Scientist: The target is a Fido domain-containing protein from Gluconobacter oxydans, possibly just one domain of it.

Target sequence: MLEKSDLAPELYDNYIHYLKNISEIPYDGDRPFLSCEDVLDAHYLIGNHFLKKGEGMGGFGPKDFGLLSSAVARQLTSVGGMYVYDDMWEIASSLIFGLVNDHPFHDANKRTAFLSSVFLC

Starting binder, an 85-residue minibinder: MYRNLSSSERREFAEDLIEDSIRLFEEADENESVSNDPLYILGLVQLEVTERELKESGGKSKKLKKQRRAIKRELERMVREARRQ

Co-folded model of the target and the binder:
Amino acid sequence: MLEKSDLAPELYDNYIHYLKNISEIPYDGDRPFLSCEDVLDAHYLIGNHFLKKGEGMGGFGPKDFGLLSSAVARQLTSVGGMYVYDDMWEIASSLIFGLVNDHPFHDANKRTAFLSSVFLC
Amino acid sequence: MYRNLSSSERREFAEDLIEDSIRLFEEADENESVSNDPLYILGLVQLEVTERELKESGGKSKKLKKQRRAIKRELERMVREARRQ
């Protein structure tokens, strides 16, 4: 979770609004896993960076919470009670695929996929 | 673990990565099929992680150097393949 000092004030209020409204994917195991909050954190750090530079993004935050949850849930895909993705790179690939191809955010989906995947690893 | 870093350490780490991603995606933007390919983005993640592990090892791990070279070759292969289409 980002702190108030990590973001411009307007962006922090926007971040907190979306953070309170996301539907997390339940997971408490030992696998590498990046939550919806973790992805949102990466996204808002990117947005804050561009805001500080005076460069606008096309918009901040999720345009579709369901797409964000779906992208995050890809990491836990299972068949017959067994996870489909077994190593860190397969798990990261599943997350990247969801973020890049389904576009859960207004802007910066590719950069969010990169940054959040590095956080995973 | 990244999440165990202090707030200032996490912010500094993320800003370095954001600047890296800007440079990497600007170079890739000349070929949109590559910059939108999830496997290419995964390769960039692997390269970043490997570079950081090399830095932490003092730059002397033979295994990590070999891994870095292999990742760079695969990224170059993807760019060449995209240009042929």

What is the site like?

Colleague: It is mostly helical, with hydrophobic target residues such as W89, I96, F114, V118 and F119 alongside charged ones such as D6 and K110. All structures and outcomes here come from computation, not measurement.

Scientist: What about L17A, L24Y and T50V together? Binder L17 lies against target L115, V118 and F119, while L24 and T50 have no lasting contact.

Colleague: Computed binding goes up, and this mutant becomes the template, the design that later edits build on. A17 only grazes the target and V50 stays clear, but Y24 reaches target F114. That aromatic contact may help, though no edit is isolated.

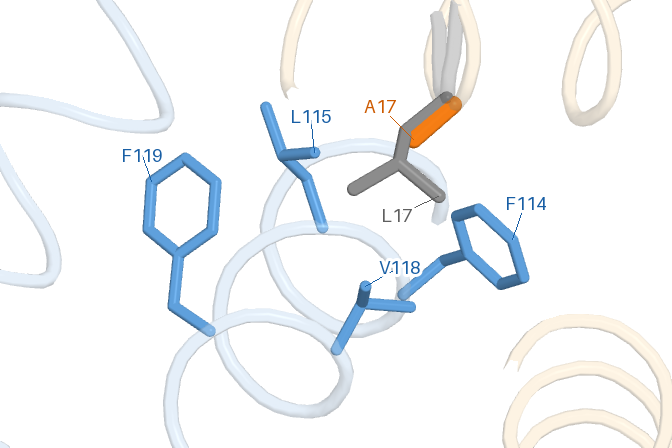
L17A beside target F114, L115, V118 and F119, with the old side chain gray, the new one orange and target residues blue. In every panel, a dashed line is a polar contact in that particular model; some don't hold up in repeat predictions, and the text doesn't count them.

Scientist: And Y24L, L39G and Q46S? Y24 meets target F114, L39 brushes target S93, and Q46 rests on target W89.

Colleague: They are predicted to weaken binding. L24 and S46 keep their partners, while G39 has none. Smaller side chains probably bury less surface, and glycine may loosen the third helix.

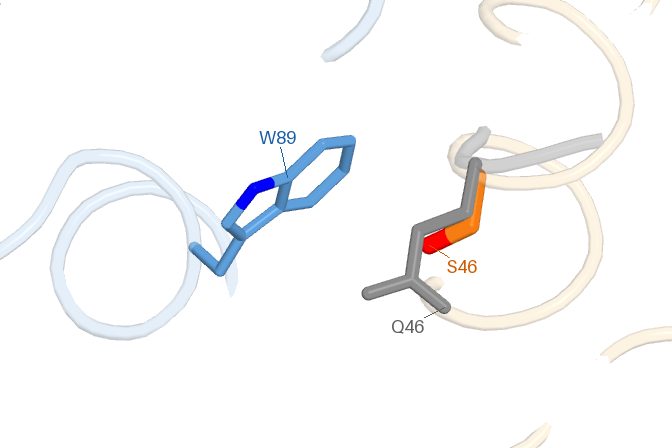
Q46S beside target W89.

Scientist: How do F13Y and E53R fare? F13 sits against target V118 and F119, and E53 has no regular partner.

Colleague: The pair is predicted to stabilize the complex and joins the template. Y13 keeps its contact with target V118, and R53 just reaches target C121. These small changes don't explain the gain.

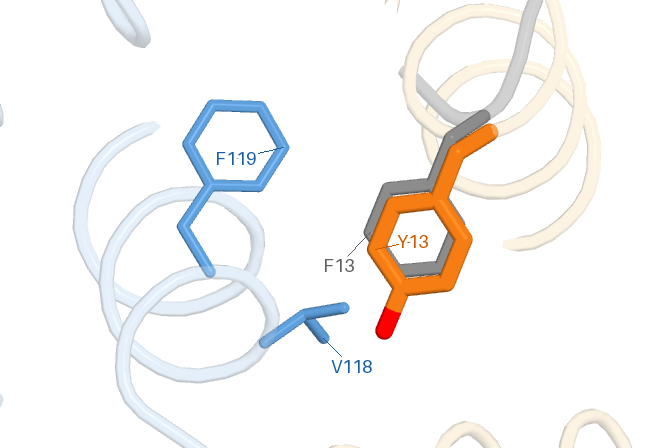
F13Y with target V118 and F119.

Scientist: Take Y2W, S21F and N36R. Y2 contacts target F119, S21 contacts target F114, and N36 skims target V100, N101 and K110.

Colleague: Computed binding drops sharply, and the binder shifts position. W2 keeps target F119, F21 meets target R111 and F114, and R36 loses contact. Binder Y24 also leaves target F114. The ring at 21 may crowd the interface, and target K110 may repel the arginine.

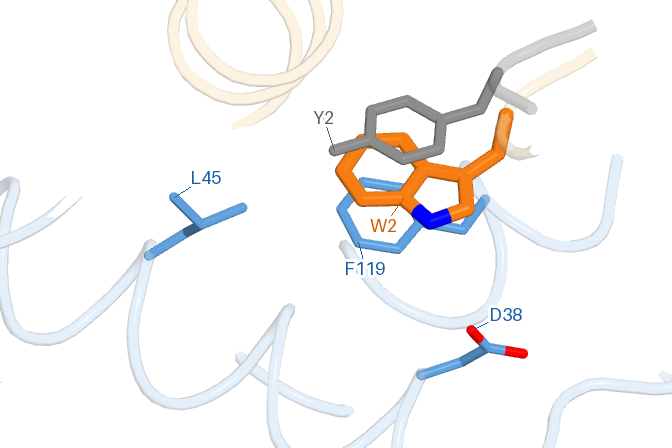
Y2W near target D38, L45 and F119.

Scientist: What of Y13R, E15Y and F25L? Y13 touches target V118, E15 hydrogen-bonds to target H49, and F25 lies against target K110, R111 and F114.

Colleague: This mutant is predicted to destabilize the complex greatly. R13 makes only glancing contact, Y15 makes nothing lasting, and L25 loses target K110. Giving up two interface rings and a hydrogen bond could account for it.

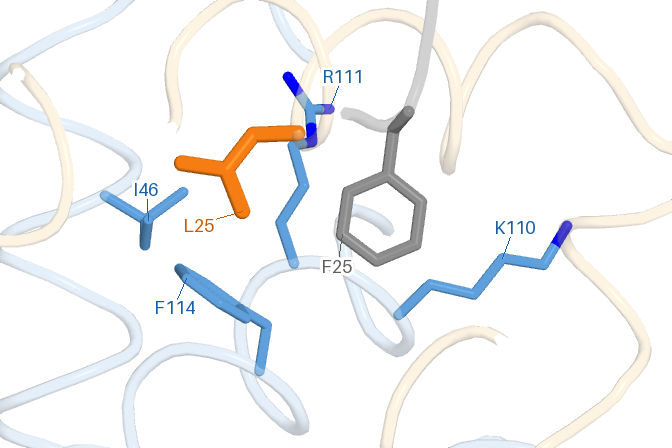
F25L among target I46, K110, R111 and F114.

Scientist: Suppose we make R23D, A28I and N36D. R23 and A28 have no stable contacts, and N36 is loosely near target V100, N101 and K110.

Colleague: Computed binding rises, and all three enter the template. D23 stays off the target, I28 settles against target K110 and F114, and D36 forms a salt bridge with target K110. Added hydrophobic surface and complementary charge plausibly both help. Binder M1 also gains backbone hydrogen bonds to target F119 and L120.

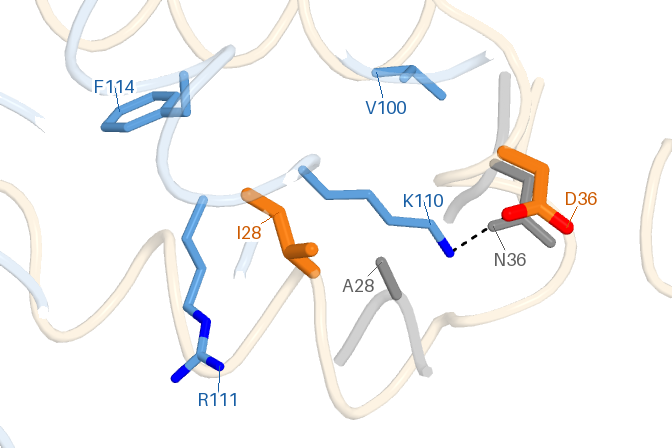
N36D and A28I with target V100, K110, R111 and F114.

Scientist: How about Y2L with S21L? Y2 now contacts target D38, D41 and F119, hydrogen-bonding to D41 and to the F119 backbone. S21 adjoins target F114.

Colleague: They are predicted to weaken binding substantially. L2 keeps only its packing with target F119, and neighboring binder M1 and R3 lose contacts. L21 still meets target F114. The N-terminal loop may have lost an anchor, though bulk at 21 could also hurt.

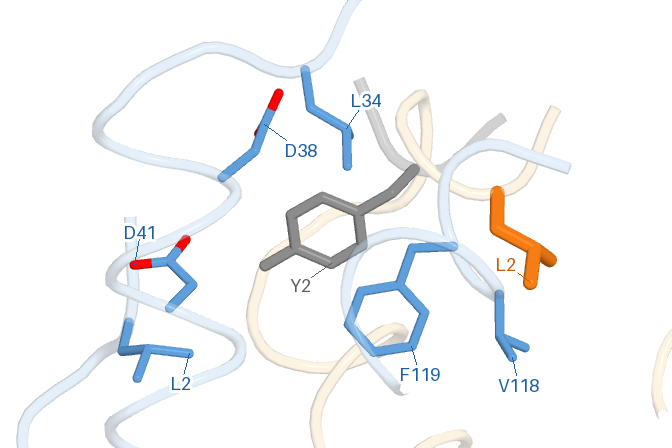
Y2L amid target L2, L34, D38, D41, V118 and F119.

Scientist: And Y2K, F25L and E48D? Y2 has those same partners, F25 now lies against target I46, F50, R111 and F114, and E48 against target F114 and V118.

Colleague: Computed binding falls steeply. K2 holds no contact, despite the nearby target aspartates, and the shorter D48 loses target V118. L25 keeps its partners, although it may fill the space less well. Positive charge seems a poor substitute for the tyrosine.

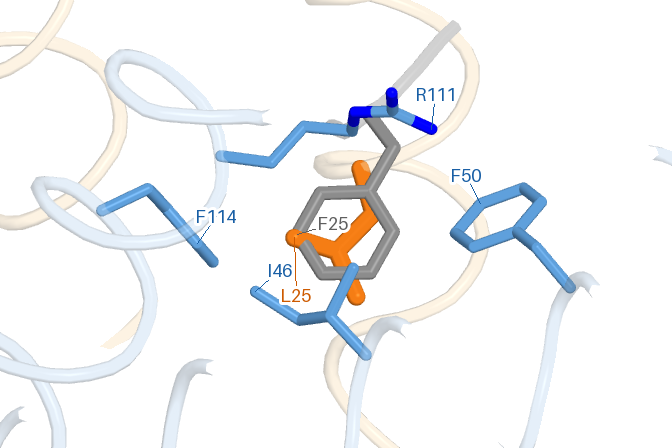
F25L with target I46, F50, R111 and F114.

Scientist: What happens with Y2F, R11Q and D36S? Y2 hydrogen-bonds to target D41 and F119, while R11 and D36 form salt bridges with target D6 and K110, respectively.

Colleague: The prediction is a destabilized complex. F2 still meets target F119 but has no hydroxyl to offer target D41, and neutral Q11 and S36 make only faint contacts. Any of these polar losses could contribute.

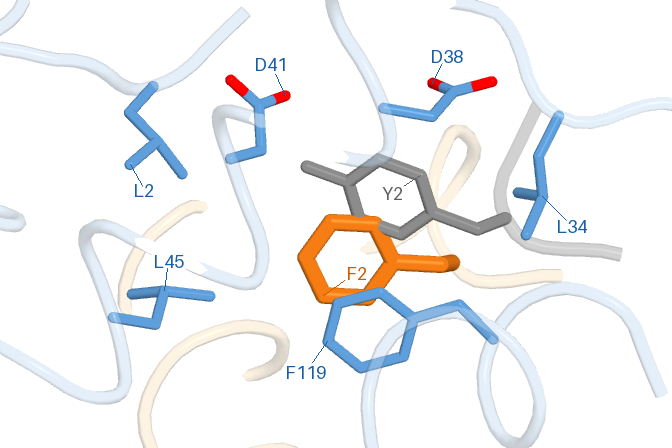
Y2F near target L2, L34, D38, D41, L45 and F119.

Scientist: Consider R11K, I18A and P38D. R11 pairs with target D6, I18 nestles among target L45, I46, H49 and L115, and P38 rests on target F97.

Colleague: Binding is predicted to weaken greatly, and the binder sits differently. K11 touches target D6 without the salt bridge, and A18 hardly reaches target L115. Binder D38 pairs with target K110 and meets F114, but that apparently cannot offset the losses, notably the hydrophobic space vacated at 18.

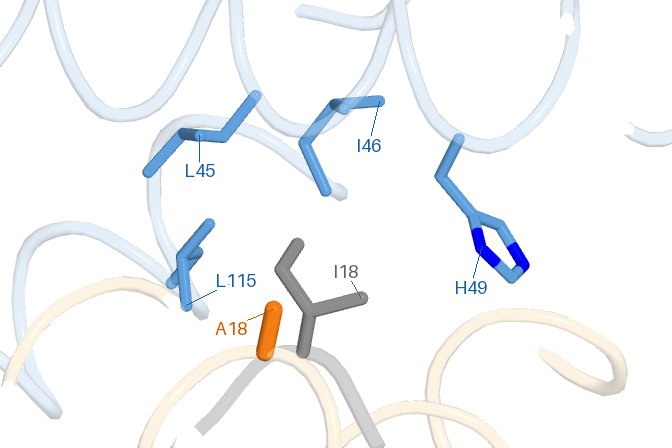
I18A with target L45, I46, H49 and L115.

Scientist: What about I18V, L39F and V45A? I18 occupies that same patch, L39 grazes target S93, and V45 contacts target F114, S117 and V118.

Colleague: Computed binding goes far down. F39 gains target F97, but V18 retains only target H49, and A45 only target F114. Trimming well-packed side chains on both long helices probably leaves gaps.

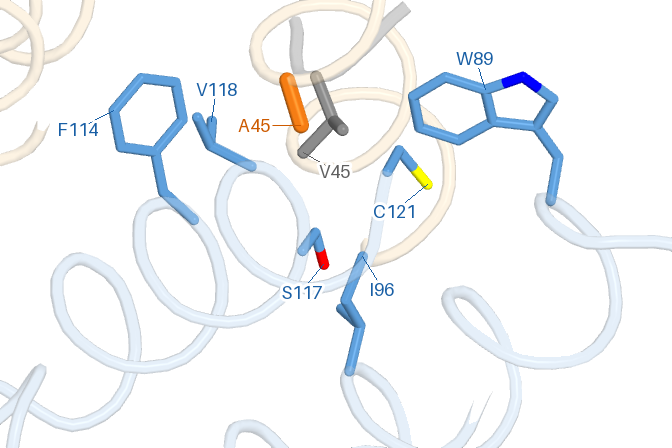
V45A among target W89, I96, F114, S117, V118 and C121.

Scientist: And M1R, S7N and E32D? M1 makes backbone hydrogen bonds with target F119 and L120, S7 has no persistent partner, and E32 has a backbone hydrogen bond to target K110.

Colleague: These are predicted to destabilize the complex. D32 keeps its bond and adds a salt bridge to target K110, and N7 brushes target E3, but R1 loses the backbone pairing. A side chain can affect how its backbone sits, so the N-terminus may be less well seated.

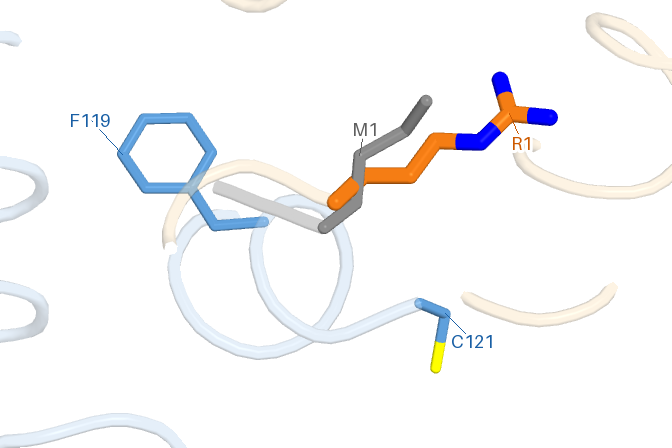
M1R beside target F119 and C121.

Scientist: How do A14G and F25Y do? A14 lightly touches target L45 and F119, and F25 contacts target I46, F50, R111 and F114.

Colleague: Computed binding declines. G14 keeps the light contacts, while Y25 loses target I46. The hydroxyl may suit that hydrophobic spot poorly, or glycine may weaken the first helix.

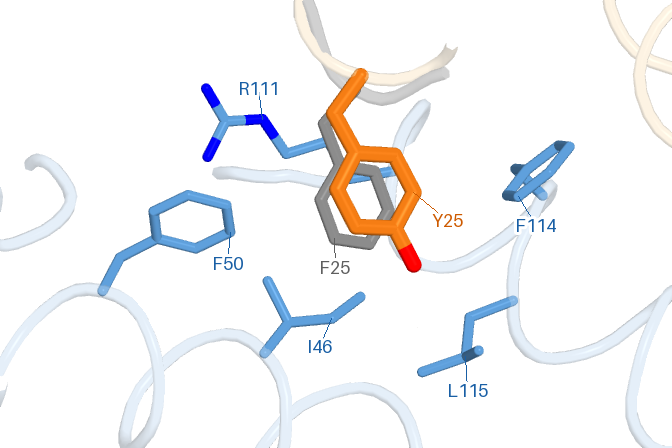
F25Y with target I46, F50, R111, F114 and L115.

Scientist: Take R11L and L42V. R11 has its salt bridge to target D6, and L42 lies against target I96.

Colleague: Weaker binding is predicted. L11 still touches target D6 but cannot pair with its charge, while V42 contacts target S93 and I96. The missing salt bridge is a plausible cause, since it also disappears with glutamine and lysine.

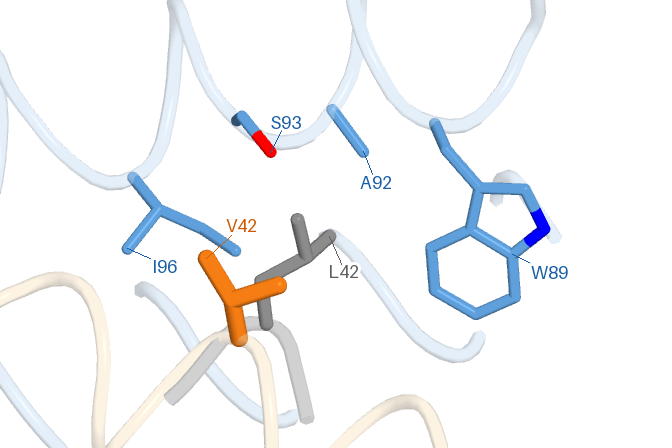
L42V near target W89, A92, S93 and I96.

Scientist: What of A17D, I41M and Q46M? A17 skims target L115 and F119, I41 contacts target I96, A113 and F114, and Q46 rests on target W89.

Colleague: They are predicted to destabilize the complex severely, and the binder moves. M41 adds target V100 and K110, and M46 keeps target W89. However, D17 presses a charge against hydrophobic target L115, which is probably costly. Extra contacts need not mean a better fit.

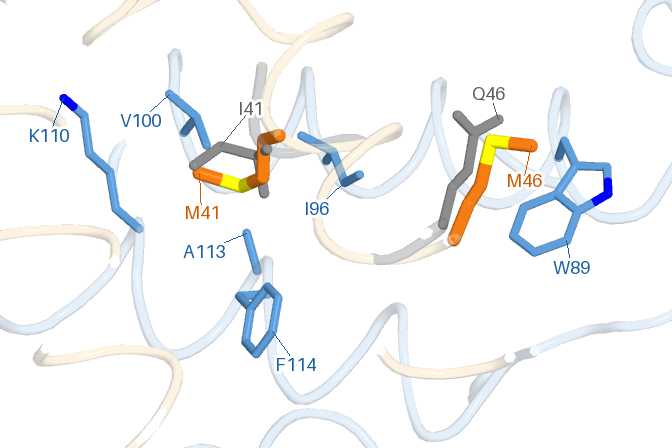
I41M and Q46M with target W89, I96, V100, K110, A113 and F114.

Scientist: And M1Q, I28D and E48D? M1 pairs with the backbone of target F119 and L120, I28 contacts target K110 and F114, and E48 contacts target F114 and V118.

Colleague: Computed binding goes down markedly. D48 keeps its partners, but Q1 loses the backbone bonds and D28 loses contact altogether. Position 28 seems to need hydrophobic bulk more than a charge complementary to target K110.

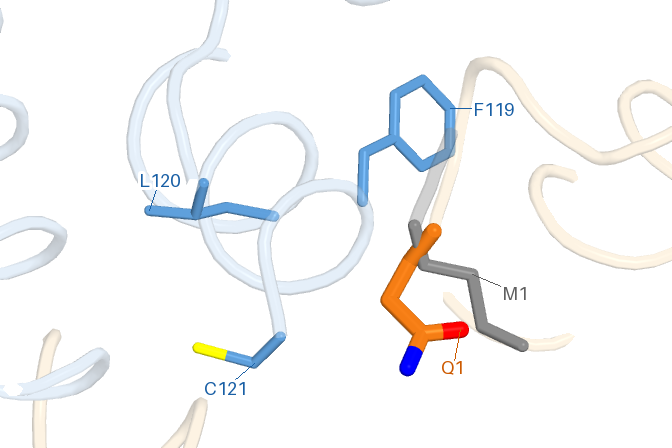
M1Q beside target F119, L120 and C121.

Scientist: Which design is best overall?

Colleague: The template carrying F13Y, L17A, R23D, L24Y, A28I, N36D, T50V and E53R. It is predicted to bind far more strongly than the start, with a confidently modelled interface.

Final sequence: MYRNLSSSERREYAEDAIEDSIDYFEEIDENESVSDDPLYILGLVQLEVVERRLKESGGKSKKLKKQRRAIKRELERMVREARRQ

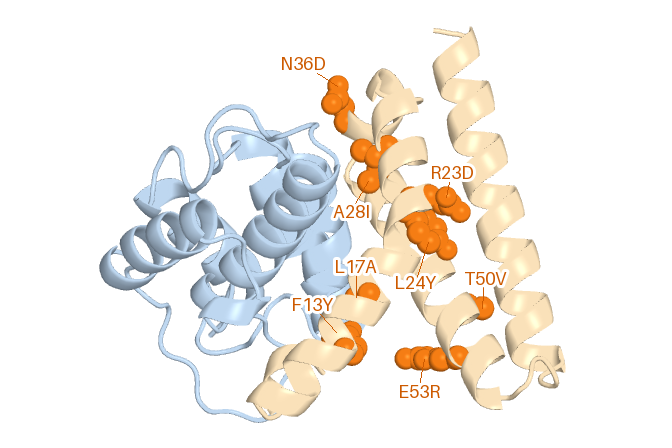
The final complex, with the target pale blue, the binder pale orange and side chains that differ from the start as orange spheres.

Scientist: So what does this target want from a binder?

Colleague: The predictions favor surrounding target F114 with hydrophobic side chains: binder Y24, F25 and I28 from the first helix, and I41, L44 and V45 from the third. They favor a full-sized isoleucine at binder 18 against target L45, I46, H49 and L115, and small residues at binder 17 and 21.

Around that core, they favor an acid at binder 36 for target K110, arginine at 11 for target D6, and the longer glutamate at 48. Binder M1 and Y2 appear to secure the N-terminus through backbone pairing with target F119 and L120 and a hydrogen bond to target D41.

They disfavor shrinking core side chains, putting charge against hydrophobic surface, replacing Y2 or F25, and adding glycine to helices. Every mutant combines edits, so each single-position preference remains an inference.